Design review of an antibody Fv against a Cro/CI family transcriptional regulator

The target was a Cro/CI family transcriptional regulator from Bacillaceae, possibly a single domain of it: MDKKTVLLLNVEEHLKRMGWTQKELAKRLGKSKDYVSTLKRAKHINLEVAGKLMDVFDLNSLDELFLVAKVDDKNKEK

The starting Fv, numbered sequentially along each chain, was: VH: QVQLQESGPGLVKPSQTLSLTCTVSGYSITSGGNWNWIRQHPGKGLEWIGYISVMGFTEYNPSLKSRVTISRDTSKNQFSLKLSSVTAADTAVYYCARLRRGDAYWGQGTLVTVSS VL: DVVMTQSPLSLPVTLGQPASISCRSSQSVVDSRGREYLEWFQQRPGQSPRLLIYGASNRYSGVPDRFSGSGSGTDFTLKISRVEAEDVGVYYCYQFYFLPRTFGQGTKLEIK

Structure prediction before any mutation:
């Protein structure tokens, strides 16, 4: 089976470990709640935003923001 | 080399405010990371007090939150601790530190004694 | 608050012998991807703490290979394969998965 690698931005898990709502993350980033809601669904992220998230979440490696998944192309039927 | 150095009075009277400053060299406190205060009571272990983030937001230990303020002066590359209404139980060595996953820089520590 | 419990609290060891320190957290400090938010610090007498082990098992730069860490979830171990005189001090486990950040009580290692 052919599988493709997908990167998912895993803001939710870091929110849970910090005990923060999306509103609380927005405040810590100096952004709106809507901005954070959009981040959760983002298909792309620039490196400046990734750097801010690493700092806010106390991370030191970029891969700590992402979940790596393998998805089966035959399962595209949803 | 990133270096952190604590400064402030070593003796504080009960009910007063303990005030310490951490001077950072070799790295800008606005460039990244969280800037922590941690204390160690005589003959005991380490207690996290709180931090100020690169974005200027603070997080505090709930056990101290009502009495603690952490602030920064970016023009002097310093961050500071104020702990109000101190008692003898606040006697400790106070450390500033930059901590993030897989990285740590500590100041040398400064003893603050709370005594009448 | 996540409570970090170390055992033993006092650890006398003969030079050249192994030492082992246990740390247990009251909640898992590992994320869904298996990343451990667990570190070990060493504090030599009269000195500031220094980082020894991060991510439960990774030696920090400049740390001798006689130090090793293991464990996941709630149960972590620091080992010294052959204790040297310079290893005297207090060892702390530290979690930063949750706020507030918390330390174990410390384990005092002494040469007997």
């Amino acid at each position: 089976m052919d599988k493709k690698t997908v990167l998912l931005l895993n803001v939710e898990e870091h929110l849970k470990r910090m005990g923060w709502t999306q509103k609380e993350l927005a405040k810590r980033l100096g952004k709106s709640k809507d901005y954070v809601s959009t981040l959760k669904r983002a298909k792309h992220i620039n490196l400046e935003v990734a750097g801010k998230l690493m700092d806010v979440f106390d991370l030191n490696s970029l891969d700590e923001l992402f979940l790596v998944a393998k998805v089966d192309d035959k399962n595209k039927e949803k | 080399q990133v270096q952190l150095q604590e400064s402030g009075p070593g003796l504080v009277k009960p009910s007063q405010t303990l005030s310490l400053t951490c001077t950072v060299s070799g790295y800008s406190i606005t460039s990244g990371g969280n800037w922590n205060w941690i204390r160690q009571h005589p003959g005991k272990g380490l207690e996290w007090i709180g931090y100020i983030s690169v974005m200027g937001f603070t997080e505090y230990n709930p056990s101290l939150k009502s009495r603690v303020t952490i602030s920064r002066d970016t023009s002097k590359n310093q961050f500071s601790l104020k702990l109000s209404s101190v008692t003898a139980a606040d006697t400790a060595v106070y450390y500033c530190a930059r901590l993030r996953r897989g990285d740590a820089y500590w100041g040398q520590g400064t003893l603050v004694t709370v005594s009448s | 608050d996540v409570v970090m419990t170390q055992s033993p609290l006092s650890l006398p060891v003969t030079l050249g012998q192994p030492a082992s320190i246990s740390c247990r957290s009251s909640q898992s400090v590992v994320d869904s991807r298996g990343r451990e938010y667990l570190e070990w610090f060493q504090q030599r007498p009269g000195q500031s703490p220094r980082l020894l082990i991060y991510g439960a098992s990774n030696r920090y730069s400049g740390v001798p290979d006689r130090f090793s860490g293991s464990g996941s979830g709630t149960d972590f171990t620091l080992k010294i394969s052959r204790v040297e005189a310079e290893d005297v001090g207090v060892y702390y486990c530290y979690q930063f998965y949750f706020l507030p950040r918390t330390f174990g009580q410390g384990t005092k290692l002494e040469i007997k």

None of these binders was made or tested, and all structures and binding effects are predictions.

The first mutant combined heavy S31D, heavy D103Y and light Y97F. The heavy residues only grazed target D55 and N60, respectively, while light Y97 lay against target R17 and hydrogen-bonded to it through the backbone. Predicted binding was about the same, and the starting design remained the parent. F97 kept both interactions, suggesting that they did not need the hydroxyl.

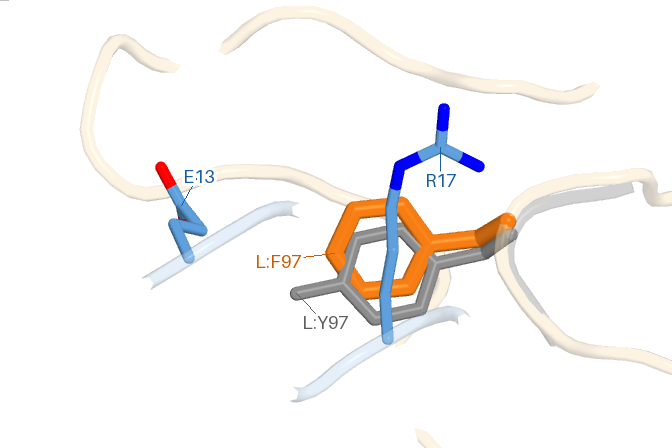
Light Y97F near target E13 and R17, with the old side chain gray, the new one orange and target residues blue. Throughout, dashed lines are the polar contacts of just the one model drawn; a bond that most other predictions lack is treated as absent in the text.

Heavy G32D, N34Y and E59I were tried together. G32 brushed target D55, N34 hydrogen-bonded to target D58, and E59 touched target W20 and formed a salt bridge with R28. This mutant was far less likely to bind, by the model, which could not place it reliably. Isoleucine cannot form that salt bridge and the added aspartate may have repelled D55, but the effects could not be separated.

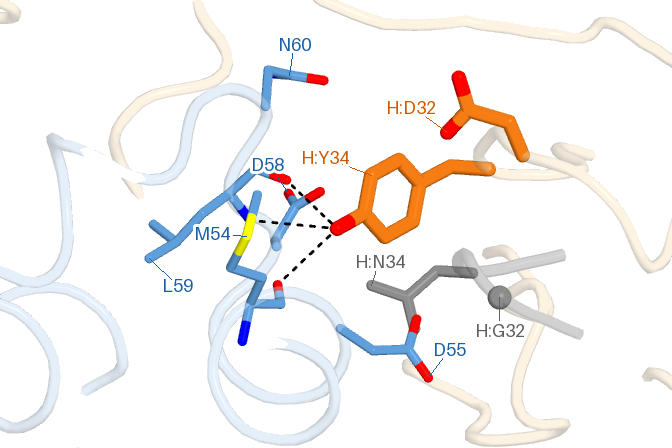
Heavy N34Y and G32D near target D55, D58 and N60.

Heavy R100S came with light Y37H and Y97V. R100 had a salt bridge to target D55 and hydrogen bonds to N60 and the L59 backbone. Y37 rested on target R17 and L59, and Y97 on R17. Binding was predicted to be much worse, and no dependable complex emerged. Shrinking all three side chains probably removed too much polar and aromatic contact.

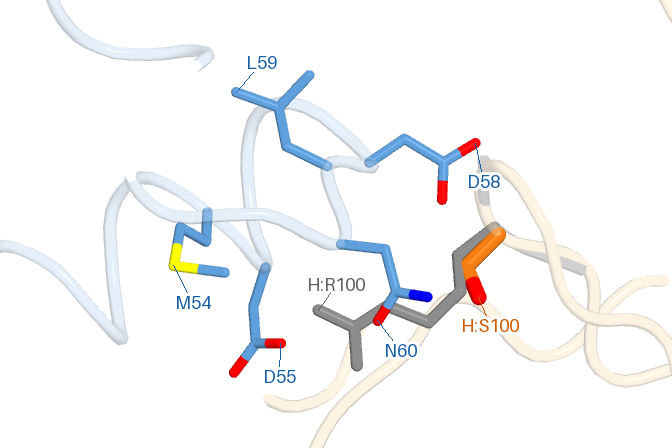
Heavy R100S, laid onto the parent's pose, near target D55, L59 and N60.

Another mutant carried heavy N34D with light F98D and R101T. N34 bonded to target D58, F98 leaned on target R17, and light R101 paired with D58 while sitting near the like-charged R17. The modelled interaction became far weaker, leaving the binding geometry uncertain. Adding an acid beside D58 while removing its positive partner was a plausible cause.

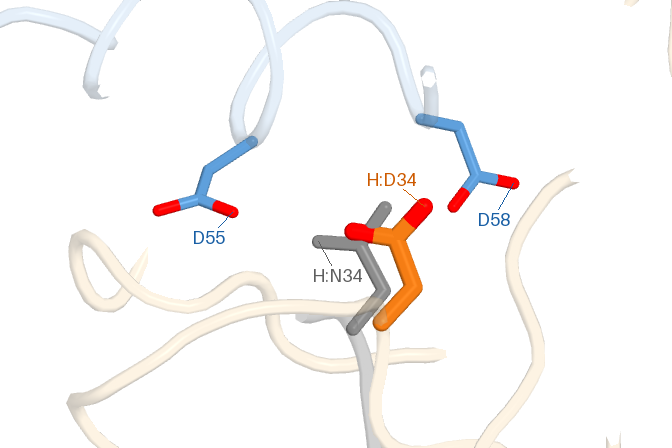
Heavy N34D, laid onto the parent's pose, near target D55 and D58.

Light Y37W enlarged the ring that rested on target R17 and L59. It made little difference to predicted binding and was not kept. Tryptophan touched the same residues, while light Y97 gained a hydrogen bond to target E13 and light L99 lost contact with target W20. The site apparently had room for a larger ring without rewarding it.

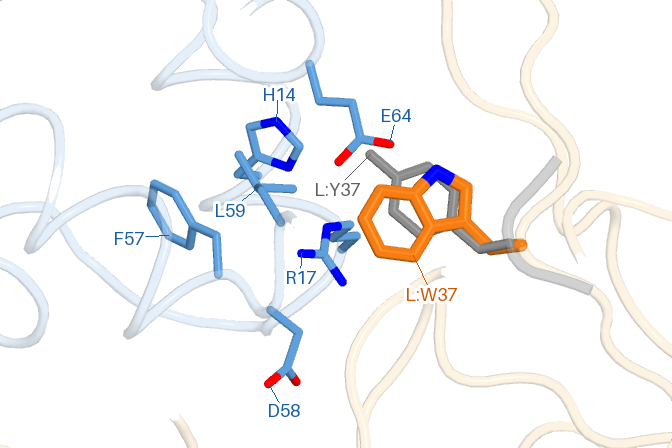
Light Y37W near target R17, L59 and E64.

Heavy R100A removed the side chain that reached target D55, L59 and N60. The substitution was expected to hurt. Alanine only grazed N60, and the neighbouring heavy R101 lost its salt bridge to target E64. Arginine's length, charge and hydrogen-bond donors evidently suited this acidic stretch, and small gains elsewhere did not compensate.

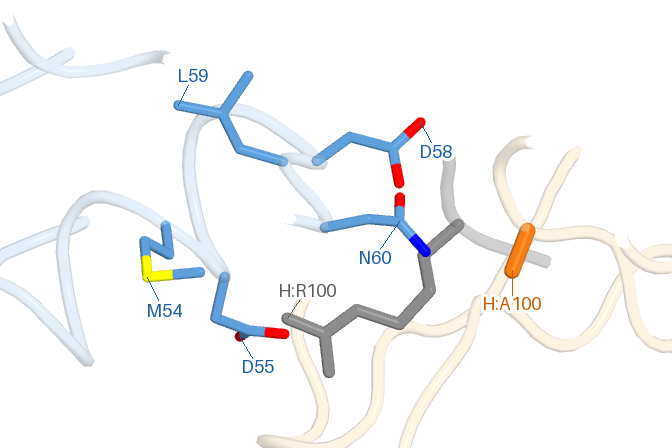
Heavy R100A near target D55, D58, L59 and N60.

Light R35S, Y97N and L99F were combined. R35 paired with target D63 and touched E64, Y97 engaged target R17, and L99 sat against target M18 and W20. The mutant was predicted to bind worse. S35 made no lasting contact, N97 hardly reached R17, and F99 kept only M18. Contact thinned at every site, so no single substitution could be blamed.

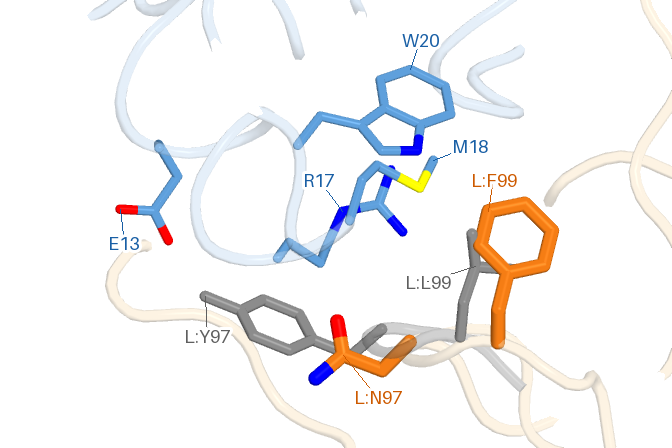
Light L99F and Y97N near target R17, M18 and W20.

Heavy E59D shortened the acid that touched target W20 and paired with R28. The modelled interaction got stronger, and this mutant became the parent. D59 kept the salt bridge but left W20. Heavy N34 settled against target D58 and heavy M55 against target D55 and V56, while heavy R100 traded its D55 salt bridge for one with D58. The shorter acid may have let the heavy loops seat better.

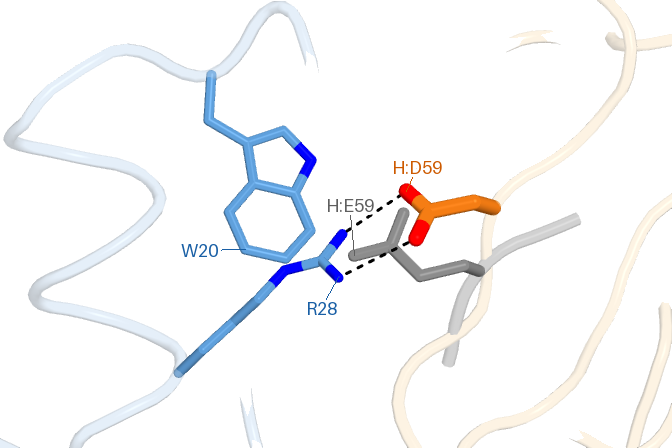
Heavy E59D near target W20 and R28.

Heavy M55Q and T58S were joined by light Y37R. In the new parent, M55 touched target K52, D55 and V56, T58 made a backbone hydrogen bond to target R28, and Y37 bonded to target E64. Predicted binding hardly moved, and the parent stayed. Q55 retained only D55, and S58 preserved the backbone bond. R37 paired with E64 and bonded to the target D58 backbone but approached the positive R17, so gains and losses may have cancelled.

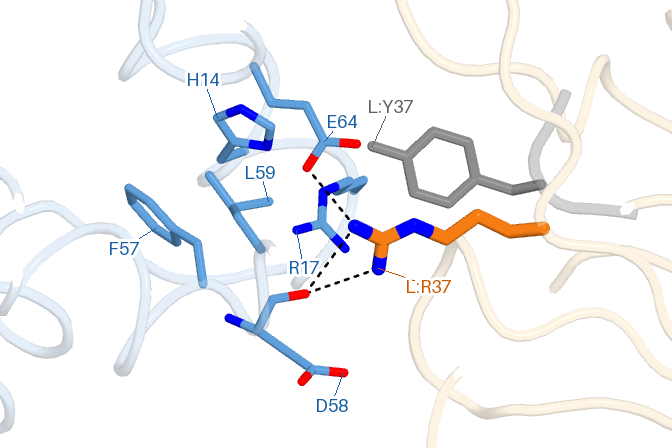
Light Y37R near target R17, D58 and E64.

The next mutant held heavy R100K with light S32N and Y97H. R100 paired with target D58 and bonded to L59 and N60. S32 bonded to target E13, and Y97 to both E13 and R17. By the model, binding became much less likely. Lysine kept the salt bridge but lost the hydrogen bonds, and H97 lost the E13 bond, although N32 added contacts with target N10 and L67. Charge alone may not replace arginine's branched donor group, though this mutant did not isolate that effect.

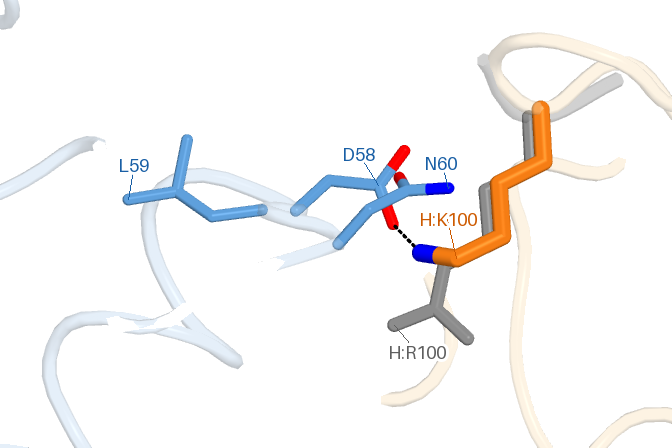
Heavy R100K near target D58, L59 and N60.

Heavy D59N was tested with light D31K and R33V. D59 paired with target R28, and D31 sat near the like-charged target E13. R33 paired with target D63, bonded to the D63 and F66 backbones and touched L67. The modelled interaction weakened, and the pose shifted. N59 held R28 by a hydrogen bond only, K31 reached target E64, and V33 made no stable contact. Losing the salt bridges and backbone bonds probably outweighed relief of the repulsion.

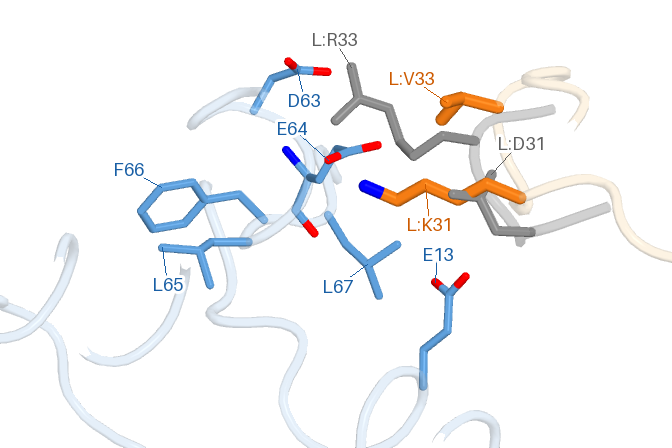
Light D31K and R33V near target E13, D63, E64 and F66.

Heavy L99I accompanied light D31R and Y97R. Heavy L99 grazed target D58, D31 faced target E13, and Y97 bonded to E13 and R17. Together they were expected to hurt badly. I99 still grazed D58, R31 touched E13 and target E64, and R97 gained a salt bridge to E13. However, the backbone bonds from light 97 to R17 and from light S32 to E13 disappeared, suggesting that the long arginines disturbed the fit.

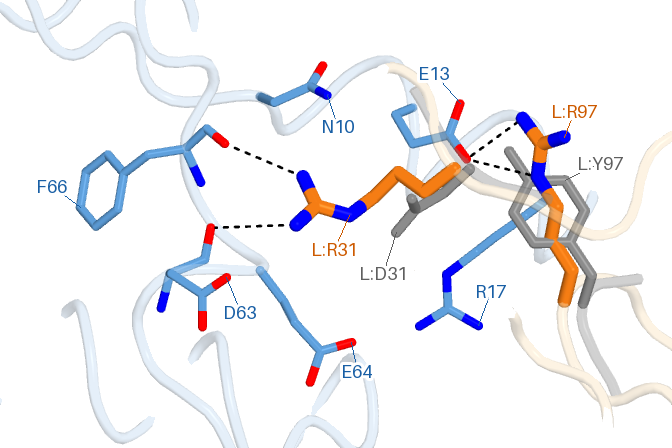
Light D31R and Y97R near target E13, R17 and E64.

Heavy V54S replaced a small hydrophobic side chain lying against target D55. The result was predicted to bind worse. Serine scarcely reached D55, heavy M55 lost target D55 and V56, and heavy N34 no longer rested on target D58. Valine's branched bulk seemed to support this whole patch, even beside a charged residue.

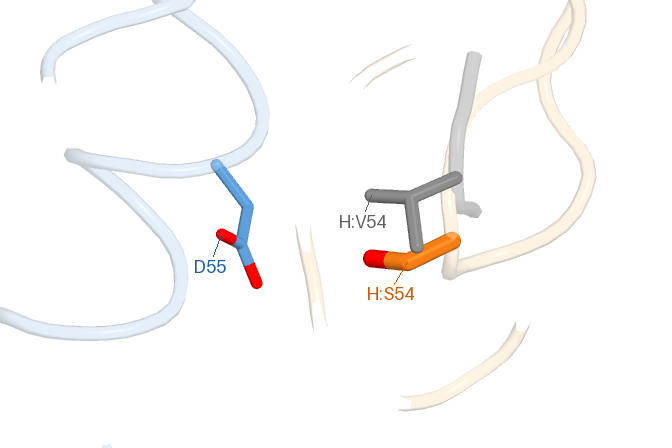
Heavy V54S near target D55.

Heavy G33M and T58H were tried with light Y97L. G33 lightly touched target D58, T58 bonded through its backbone to target R28, and Y97 engaged target E13 and R17. Predicted binding fell sharply, and the model found no trustworthy arrangement. Crowding at the former glycine or loss of the ring could have contributed, but there were no contacts to confirm either.

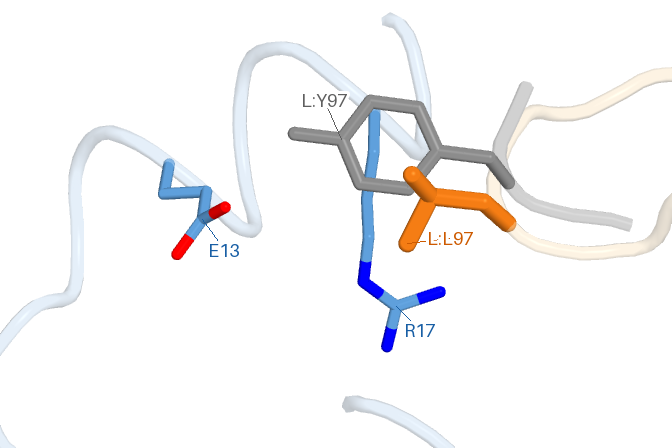
Light Y97L near target E13 and R17.

Light D31T, R33N and Y97F formed another mutant. D31 lay near target E13, R33 held target D63, F66 and L67, and Y97 bonded to E13 and R17. It was more likely to bind, by the model, and all three substitutions passed into the parent. T31 removed the like-charge pairing, N33 kept the bonds to the D63 and F66 backbones without a salt bridge, and F97 lay across E13 and R17. Relieving repulsion while preserving backbone bonds was a likely explanation, though no substitution earned individual credit.

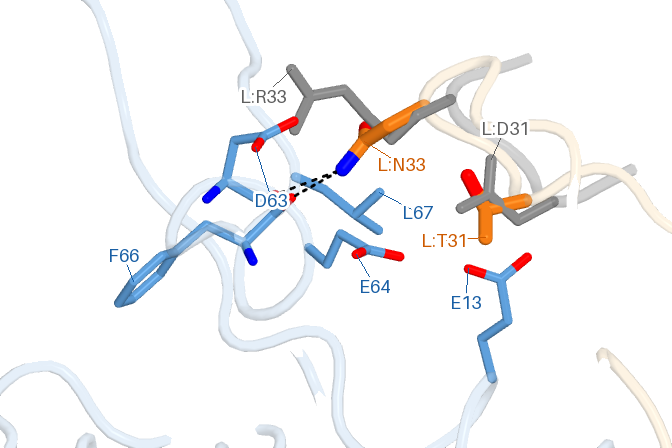
Light R33N and D31T near target E13, D63 and F66.

Heavy W35S was combined with light R35L and A56G. Only light R35 had steady contacts, bonding to target S61, pairing with D63 and touching E64. The set was expected to help and became the parent. L35 lay against D63 and E64, while heavy S35 and light G56 stayed out of contact. Heavy N34 gained a backbone bond to target D58, and heavy R100 rested against D58 without its salt bridge. The loops may have reseated, but the contacts did not clearly explain the gain.

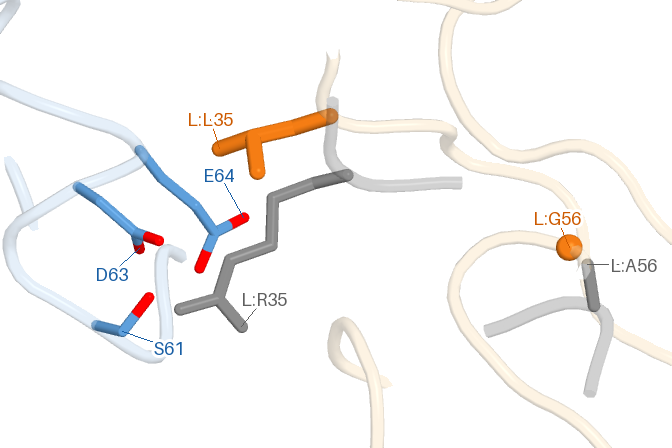
Light R35L and A56G, with target S61, D63 and E64.

Heavy N34K and L99N came with light N33Y. N34 rested on and bonded to target D58, and heavy L99 grazed it. N33 bonded to the target D63 backbone and touched L67. The modelled interaction was much weaker. K34 gained a salt bridge to D58 and bonds to the target D55 and V56 backbones, but heavy R100 lost its D58 contact and its hydrogen bond to target N60. N99 made no steady contact, and Y33 lost the D63 bond. Lysine may have competed with R100 for the same site.

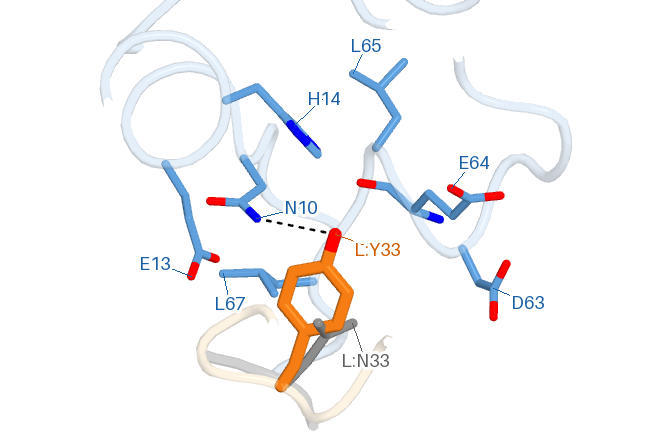
Light N33Y near target D63, E64 and L67.

Heavy D59S removed the acid paired with target R28. Binding was predicted to worsen, and the parent was retained. Serine made no lasting target contact, which supported the inference that this position needed a negative charge within reach of R28.

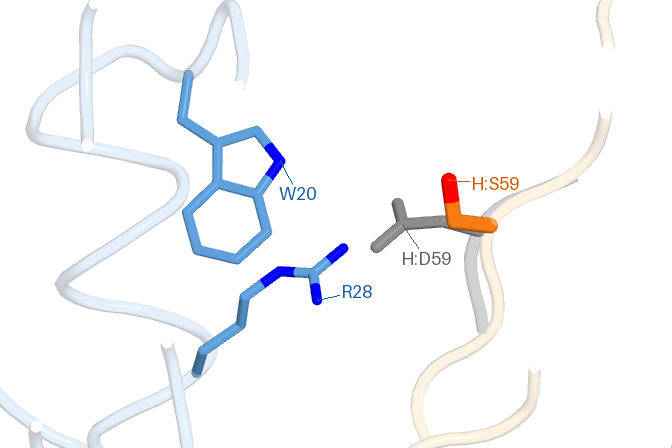
Heavy D59S near target W20 and R28.

The best design carried heavy W35S and E59D with light D31T, R33N, R35L, A56G and Y97F. It was predicted to bind far better than the start, with a confidently modelled interface. Its sequence was: VH: QVQLQESGPGLVKPSQTLSLTCTVSGYSITSGGNSNWIRQHPGKGLEWIGYISVMGFTDYNPSLKSRVTISRDTSKNQFSLKLSSVTAADTAVYYCARLRRGDAYWGQGTLVTVSS VL: DVVMTQSPLSLPVTLGQPASISCRSSQSVVTSNGLEYLEWFQQRPGQSPRLLIYGGSNRYSGVPDRFSGSGSGTDFTLKISRVEAEDVGVYYCYQFFFLPRTFGQGTKLEIK

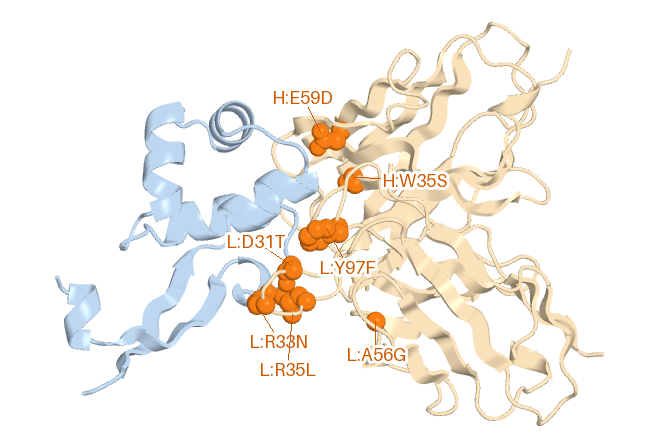
The final complex, with the target pale blue, the binder pale orange and side chains that differ from the start as orange spheres.

For this target, the predictions favored a short acid at heavy 59 facing target R28, arginine at heavy 100 against target D58 and N60, and valine at heavy 54 against target D55. Single substitutions supported each of these choices. The best model also placed heavy F57 on target K27 and R28, heavy N34 and light R101 at target D58, and heavy R101 at target N60 and E64.

On the light chain, with evidence mostly from combined substitutions, the predictions favored phenylalanine or tyrosine at 97 against target R17, flanked by F96 and F98, and small neutral residues at 31 and 32 beside target E13. They also favored a hydrogen-bond donor at 33 for the target D63 backbone and accepted leucine at 35, while 37 appeared to tolerate several large side chains. They argued against shrinking heavy V54 or R100, neutralizing heavy D59, and probably against replacing heavy N34. Adding positive charge simply because the target surface was acidic was not rewarded, since those mutants gave up existing contacts and none was predicted to bind better.